The site on this target, an HTH MarR-type domain protein from Candidatus Thorarchaeota, poses a mixed chemical problem. Nonpolar side chains lie among arginines and exposed backbone groups, so a binder must cover greasy surface while accommodating charge and hydrogen bonding close by.

Target sequence: MAFQLPGSALVVLRSLARSGPMSPKEITSTTKLPPRTVSSAIKRLSRLRLLRRVPDLQDMRKCLYGPNLEVAKEMVTKYGSDSMVAVQLSLILAVR

The starting binder is a nanobody: QVQLQESGGGLVQAGGSLRLSCAASGRTFRIAAMGWFRQAPGKEREFVATIYAGFPFTYYTDSVKGRFTISRDNAKNTVYLQMNSLKPDDTAVYYCAAAFDRGSDSRDRSPKVYWGQGTQVTVSS

Predicted starting complex, target first:
Amino acid sequence: MAFQLPGSALVVLRSLARSGPMSPKEITSTTKLPPRTVSSAIKRLSRLRLLRRVPDLQDMRKCLYGPNLEVAKEMVTKYGSDSMVAVQLSLILAVR
Amino acid sequence: QVQLQESGGGLVQAGGSLRLSCAASGRTFRIAAMGWFRQAPGKEREFVATIYAGFPFTYYTDSVKGRFTISRDNAKNTVYLQMNSLKPDDTAVYYCAAAFDRGSDSRDRSPKVYWGQGTQVTVSS
């Protein structure tokens, strides 16, 4: 059994790594994924600790999701660099 | 709990520069963003700049874009605000803020933003 992230979770995580922290609404508009799909991806990534949720300092009534790149690096090490999930996360970590 | 200590404020002539520092201590591993706010006399505290932990995103209020730069030294858990081309309208008490990673814990109901005591910046004409 090869552990890997669903394609929608990768799209969301990559979008956050490229564009910075976003609300679920902003993630939906940026990725063009259905809102239900975005919600599910956020839930899956959060269970894996691949997201951080932080108050928006520009509007503290809002919370934003950002990528947890430290956990992504830990997962690459844990599963080995040739595992499916490590390949997926290594591509995310290479985003500028 | 996190403690934030600002420094670097003072009196400067218009057109001059100052560099503010904010050192974080305590449970710093939970800090997901740090930023600066300012409060002029008789006005509400307003956002100035923020920098996010673990990725290179910075944001500024419009009135300081191009003049102020926020940066972070991760090894020291310290953020800086380089303020150039200062104007009398920049006169305020500047506060450091730190926002904690809220995680997925549903019982975590409280705001996780911590504030420093503030440092006075006075820009004379």

Residues are numbered sequentially along each chain, without an antibody numbering scheme. At the outset, the binder's CDR3 loop lies along the target strand R52 to P55, its CDR2 loop meets the target around P21 and P67, and its framework covers target L57 and M60. All structures and binding changes here are computed predictions, not experimental observations.

## Mutant 1

The model predicts improved binding for T50S in CDR2. Serine rests against target L57 as threonine does, and binder K112 gains contact with target P55. Removing a methyl group may let the surfaces settle together more comfortably. This mutant becomes the running best.

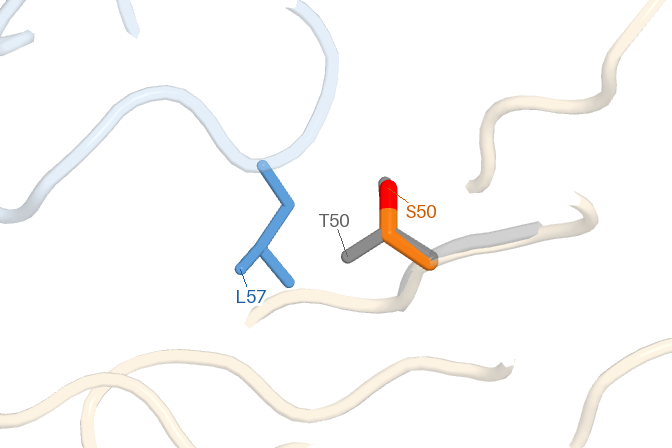
T50S beside target L57, with the old side chain gray, the new one orange and target residues blue. Each close-up shows one of several predicted models, with close polar atoms joined by dashes; the discussion ignores those that don't recur across predictions.

## Mutant 2

Relative to the running best, A99L and K112M in CDR3 make a far poorer predicted binder. Beforehand, A99 touches target P55 and L57, and K112 touches P55; afterwards, the model cannot place the binder with confidence. Leucine may overfill the alanine's space, but the two mutations are not tested separately. Neither is kept.

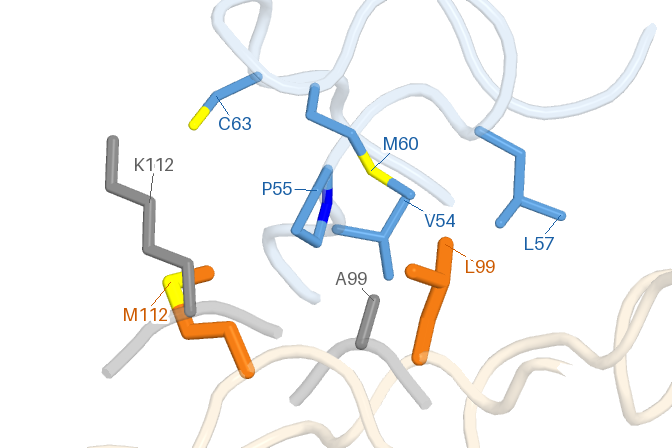
A99L and K112M near target P55 and L57.

## Mutant 3

For A32Y, F57Y, A99G and R102L, the model expects binding to hold about level. In CDR1, Y32 reaches beyond target V54 to P21 and R52. In CDR2, Y57 hydrogen-bonds to the backbone of target R18 but leaves G20 and P21. In CDR3, L102 spreads over target R53 to P55, while G99 loses P55 and L57. Gains and losses may cancel, and the running best stands.

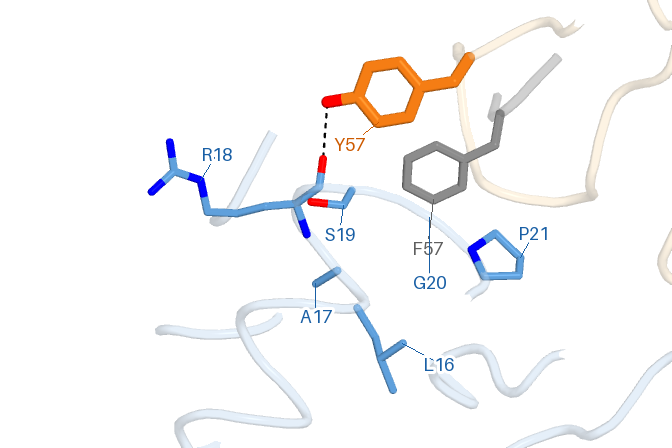
F57Y beside target R18, S19, G20 and P21.

## Mutant 4

With R30H, S50Y, A99V and R102W in place, the binder is predicted to bind far worse. Binder position 30 has no lasting contact either way, and Y50 and V99 keep their predecessors' partners. W102 extends to target C63 but loses the backbone hydrogen bond with target R53. That loss, or crowding around target L57, could be responsible. The set is discarded.

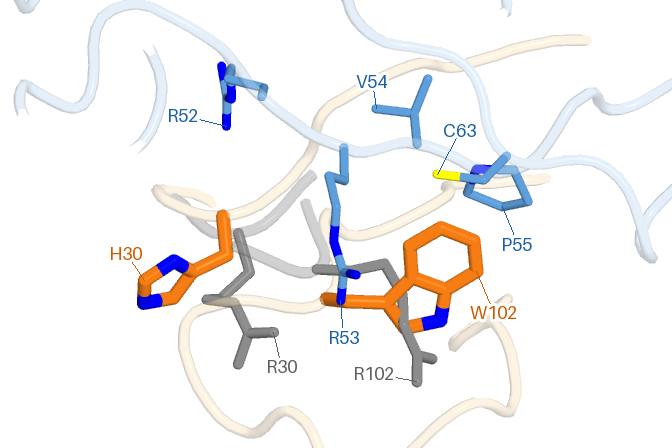
R102W and R30H, with target R53, V54, P55 and C63.

## Mutant 5

The model returns improved binding for P56Y and R102L. Binder position 56, in CDR2, only grazes target R96 before and after. L102 keeps the backbone hydrogen bond with target R53, removes a positive charge beside that arginine, and lies across R53, V54 and P55. This chemistry suits the strand, although the gain cannot be assigned to either mutation alone. Both enter the running best.

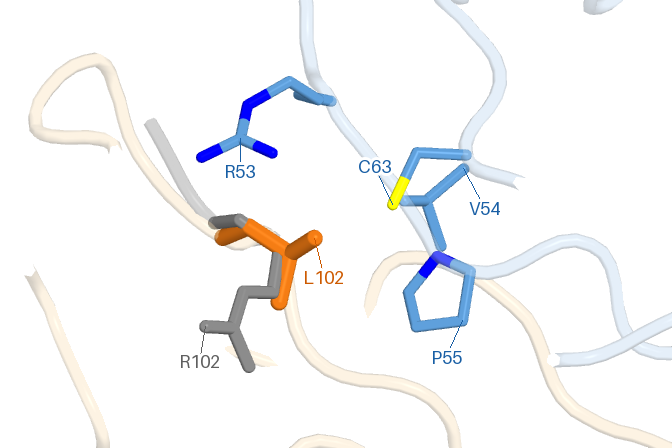
R102L against target R53, V54 and P55.

## Mutant 6

A33L in CDR1 gives a predicted binder roughly equivalent to the running best. Leucine presses on target V54 and L57, which alanine scarcely reaches. However, binder A32 loses V54, and S50 and A99 lose L57, so the larger side chain seems merely to take over its neighbors' work. It is not retained here.

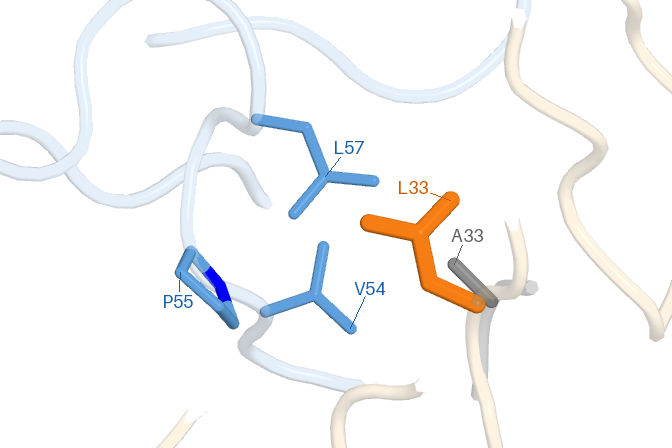
A33L beside target V54 and L57.

## Mutant 7

For G35Y in CDR1, computed binding falls. Tyrosine makes firm contact with target L57, which glycine only skims, but binder F47 and S50 lose L57, and F37 loses target M60. The ring probably wedges the framework away from this nonpolar patch. Glycine stays.

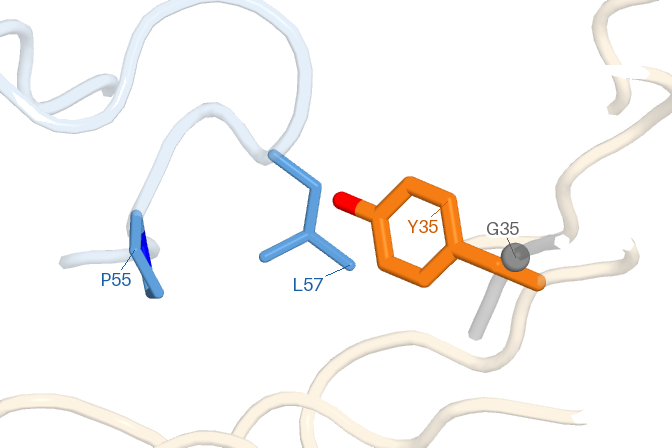
G35Y beside target P55 and L57.

## Mutant 8

Carrying G103S in CDR3, the binder is expected to bind about the same. Serine adds a hydrogen bond to the backbone of target R53, where glycine makes only glancing contact. Such a bond may do little more than replace one with water. The running best is unchanged.

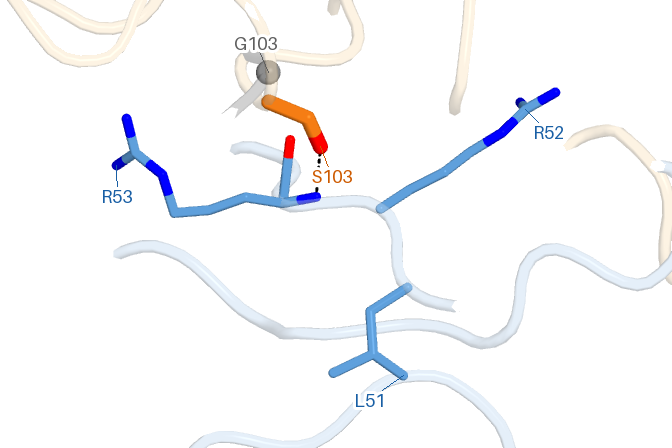
G103S beside target R52 and R53.

## Mutant 9

The prediction for A33L, F55G, F57Y and S106P is improved binding. L33 again covers target V54 and L57. In CDR2, G55 gives up the phenylalanine's contacts with target A17, P67, L69 and R96. Y57 now reaches A17 and P67, and hydrogen-bonds to the A17 backbone. P106, in CDR3, has no persistent contact.

Removing one ring may make room for the other to anchor its hydroxyl, though no mutant isolates that effect. All four mutations pass into the running best.

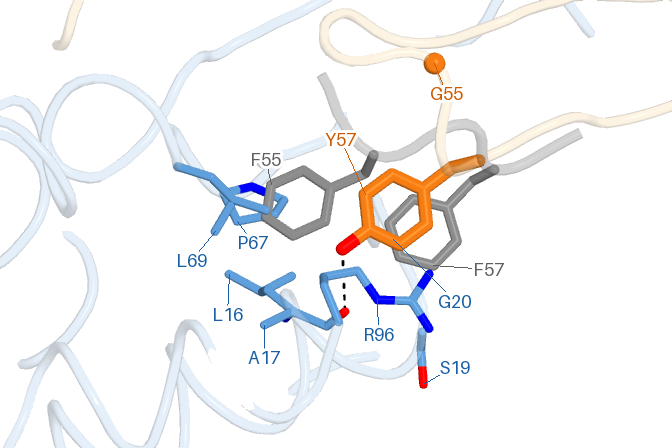
F57Y and F55G near target A17, P67, L69 and R96.

## Mutant 10

Against the running best, the reversion S50T makes a poorer predicted binder. Both residues only brush target L57, and binder Y52 gains contact with target V54, so the contacts do not explain the loss. The result agrees with mutant 1, however, and serine stays.

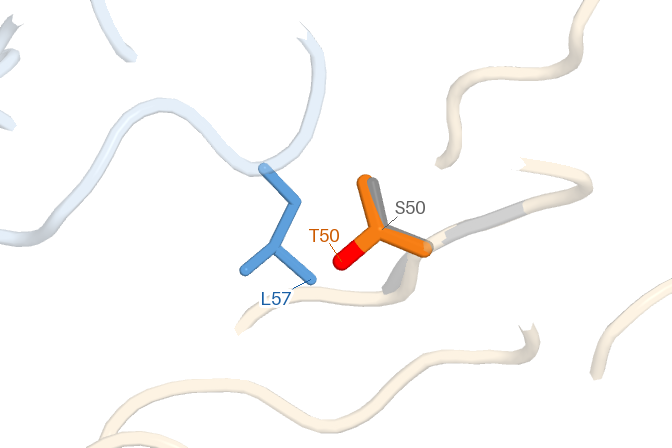
S50T near target L57.

## Mutant 11

For Y52F, G54Y, P106A and P111A, the model expects binding to fall. In CDR2, F52 keeps the ring's contacts but loses the hydrogen bonds to the backbone of target G66 and P67. Y54 hydrogen-bonds to target R52 and leans on E70, while the new CDR3 alanines make little or no contact. The missing hydroxyl is a plausible cause, but so is the lost glycine. None is carried forward.

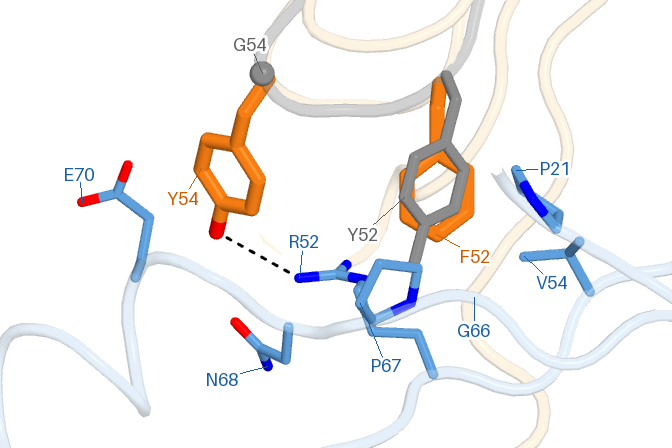
Y52F and G54Y near target R52, G66, P67 and E70.

## Mutant 12

With G54R alone, the binder is predicted to bind far worse. Arginine forms a salt bridge with target E70, which glycine hardly meets. Binder D101 gains a salt bridge with target R52 but loses its hydrogen bond to the target R53 backbone. Since both replacements of G54 accompany losses, CDR2 may need glycine's small size or backbone freedom. It is left in place.

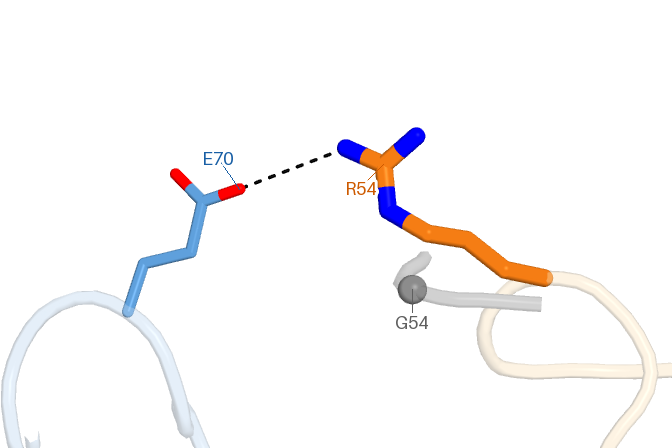
G54R beside target E70.

## Mutant 13

The model reports improved binding for Y59K in CDR2. Tyrosine skirts target S19, G20, P21 and Q58; lysine is similarly peripheral, near P21, Q58 and L64. The benefit may be indirect, since binder Y52 gains a hydrogen bond to target R52. This mutant becomes the running best.

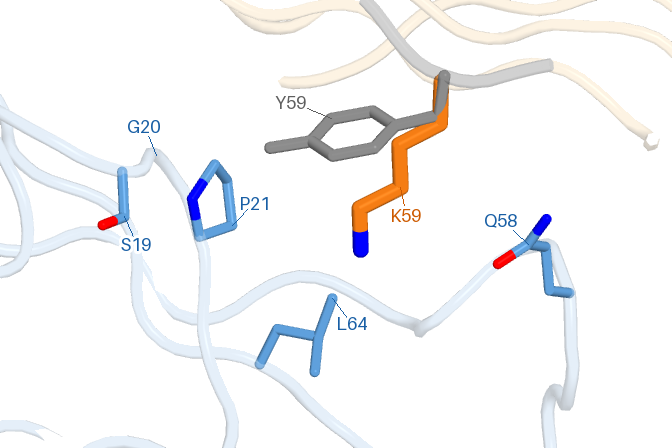
Y59K near target P21, Q58 and L64.

## Mutant 14

Compared with the running best, A32L, L33A, Y52F and K59Y make a far poorer predicted binder. L32 gains a hold on target R52 and V54, while A33 largely releases V54 and L57. F52 loses the tyrosine's hydrogen bonds and retains only target P21, and Y59 stays peripheral. The evidence again suggests a role for the Y52 hydroxyl, though the favorable lysine is also gone. The set is dropped.

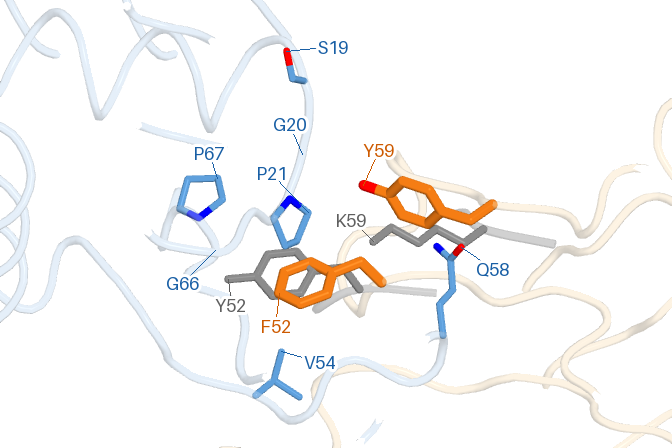
Y52F and K59Y near target P21, Q58, G66 and P67.

## Mutant 15

For Y57D and D101K, modelled binding falls sharply. D57 keeps only target G20 and P21, losing the tyrosine's broad coverage and its hydrogen bond to the A17 backbone. In CDR3, K101 places positive charge beside target R52 and loses the aspartate's bond to the R53 backbone. Either change could be costly, and a new salt bridge from binder K59 to target D56 does not rescue them. Neither is kept.

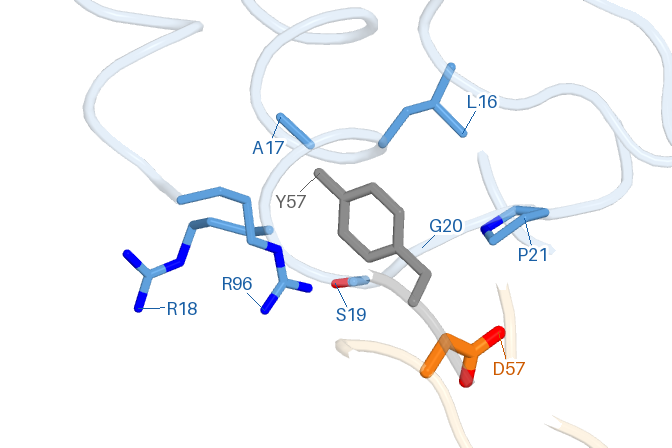
Y57D beside target A17, G20 and P21.

## Mutant 16

With Y52P in place, the binder is expected to bind worse. Proline lacks both the aromatic ring and the hydroxyl, and loses target R52, G66 and P67, staying only loosely near S19 to P21. The binder shifts on the target, and its Y57 leaves target A17. Y52 therefore appears to help position CDR2, and it remains.

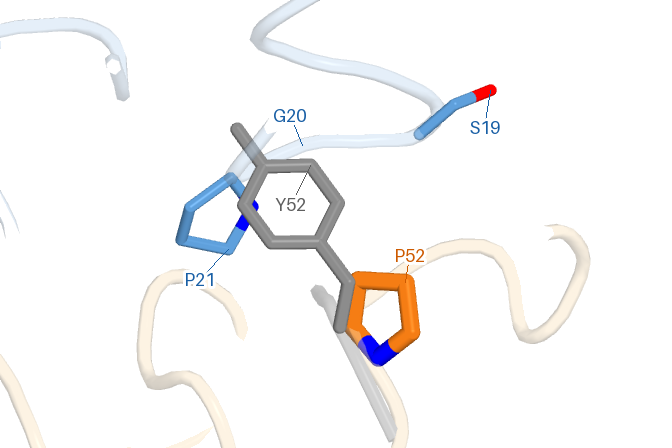
Y52P near target S19, G20 and P21, with the old binder laid onto the new pose.

## Mutant 17

The model predicts severely impaired binding for A32L and G35R in CDR1. L32 makes closer contact with target R52 and V54, and R35 touches target L57 and forms a salt bridge with target D56. Yet binder F37 loses M60 and F47 loses L57, as with G35Y, and Y52 loses its bond to target R52. Bulk at position 35 probably disturbs the framework contacts again, though A32L may contribute. Neither is adopted.

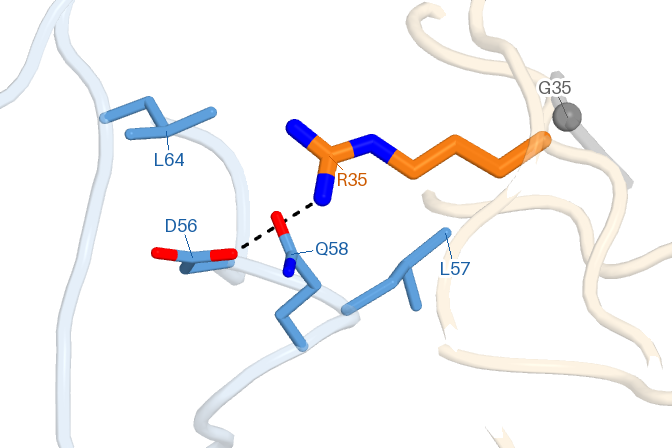
G35R near target D56 and L57, with the old binder laid onto the new pose.

## What the target asks of a binder

The best design overall is mutant 13, which carries A33L, T50S, F55G, P56Y, F57Y, Y59K, R102L and S106P. It has a confidently modelled interface and is predicted to bind far better than the starting nanobody.

Final sequence: QVQLQESGGGLVQAGGSLRLSCAASGRTFRIALMGWFRQAPGKEREFVASIYAGGYYTKYTDSVKGRFTISRDNAKNTVYLQMNSLKPDDTAVYYCAAAFDLGSDPRDRSPKVYWGQGTQVTVSS

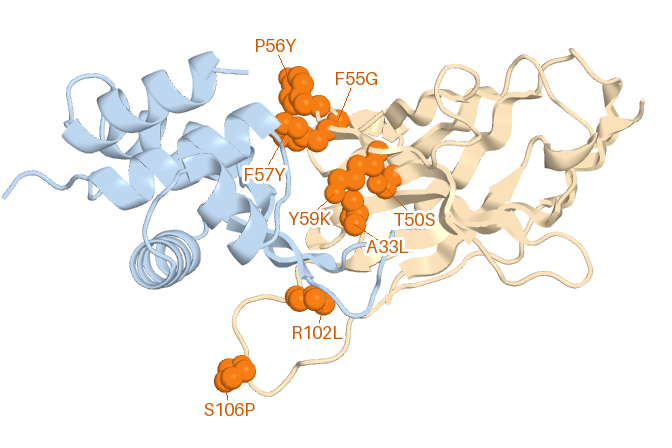
The whole final complex, with the target pale blue, the binder pale orange and side chains that differ from the start as orange spheres.

The predictions favor tyrosines at binder positions 52 and 57, where rings cover target P21 and P67 and hydrogen bonds reach the backbone at A17, G66 and P67. Along the target strand R52 to P55, they favor aspartate at binder position 101 and a nonpolar residue such as leucine at 102 that preserves backbone pairing with R53. Binder L33, F37, F47, V113 and W115 supply nonpolar cover for target V54, L57 and M60.

The predictions also favor keeping G35, S50, G54 and probably A99 small, and prefer lysine to tyrosine at binder position 59. They argue against crowding target L57, bringing positive charge up to its arginines, or trading established packing and backbone hydrogen bonds for a new salt bridge.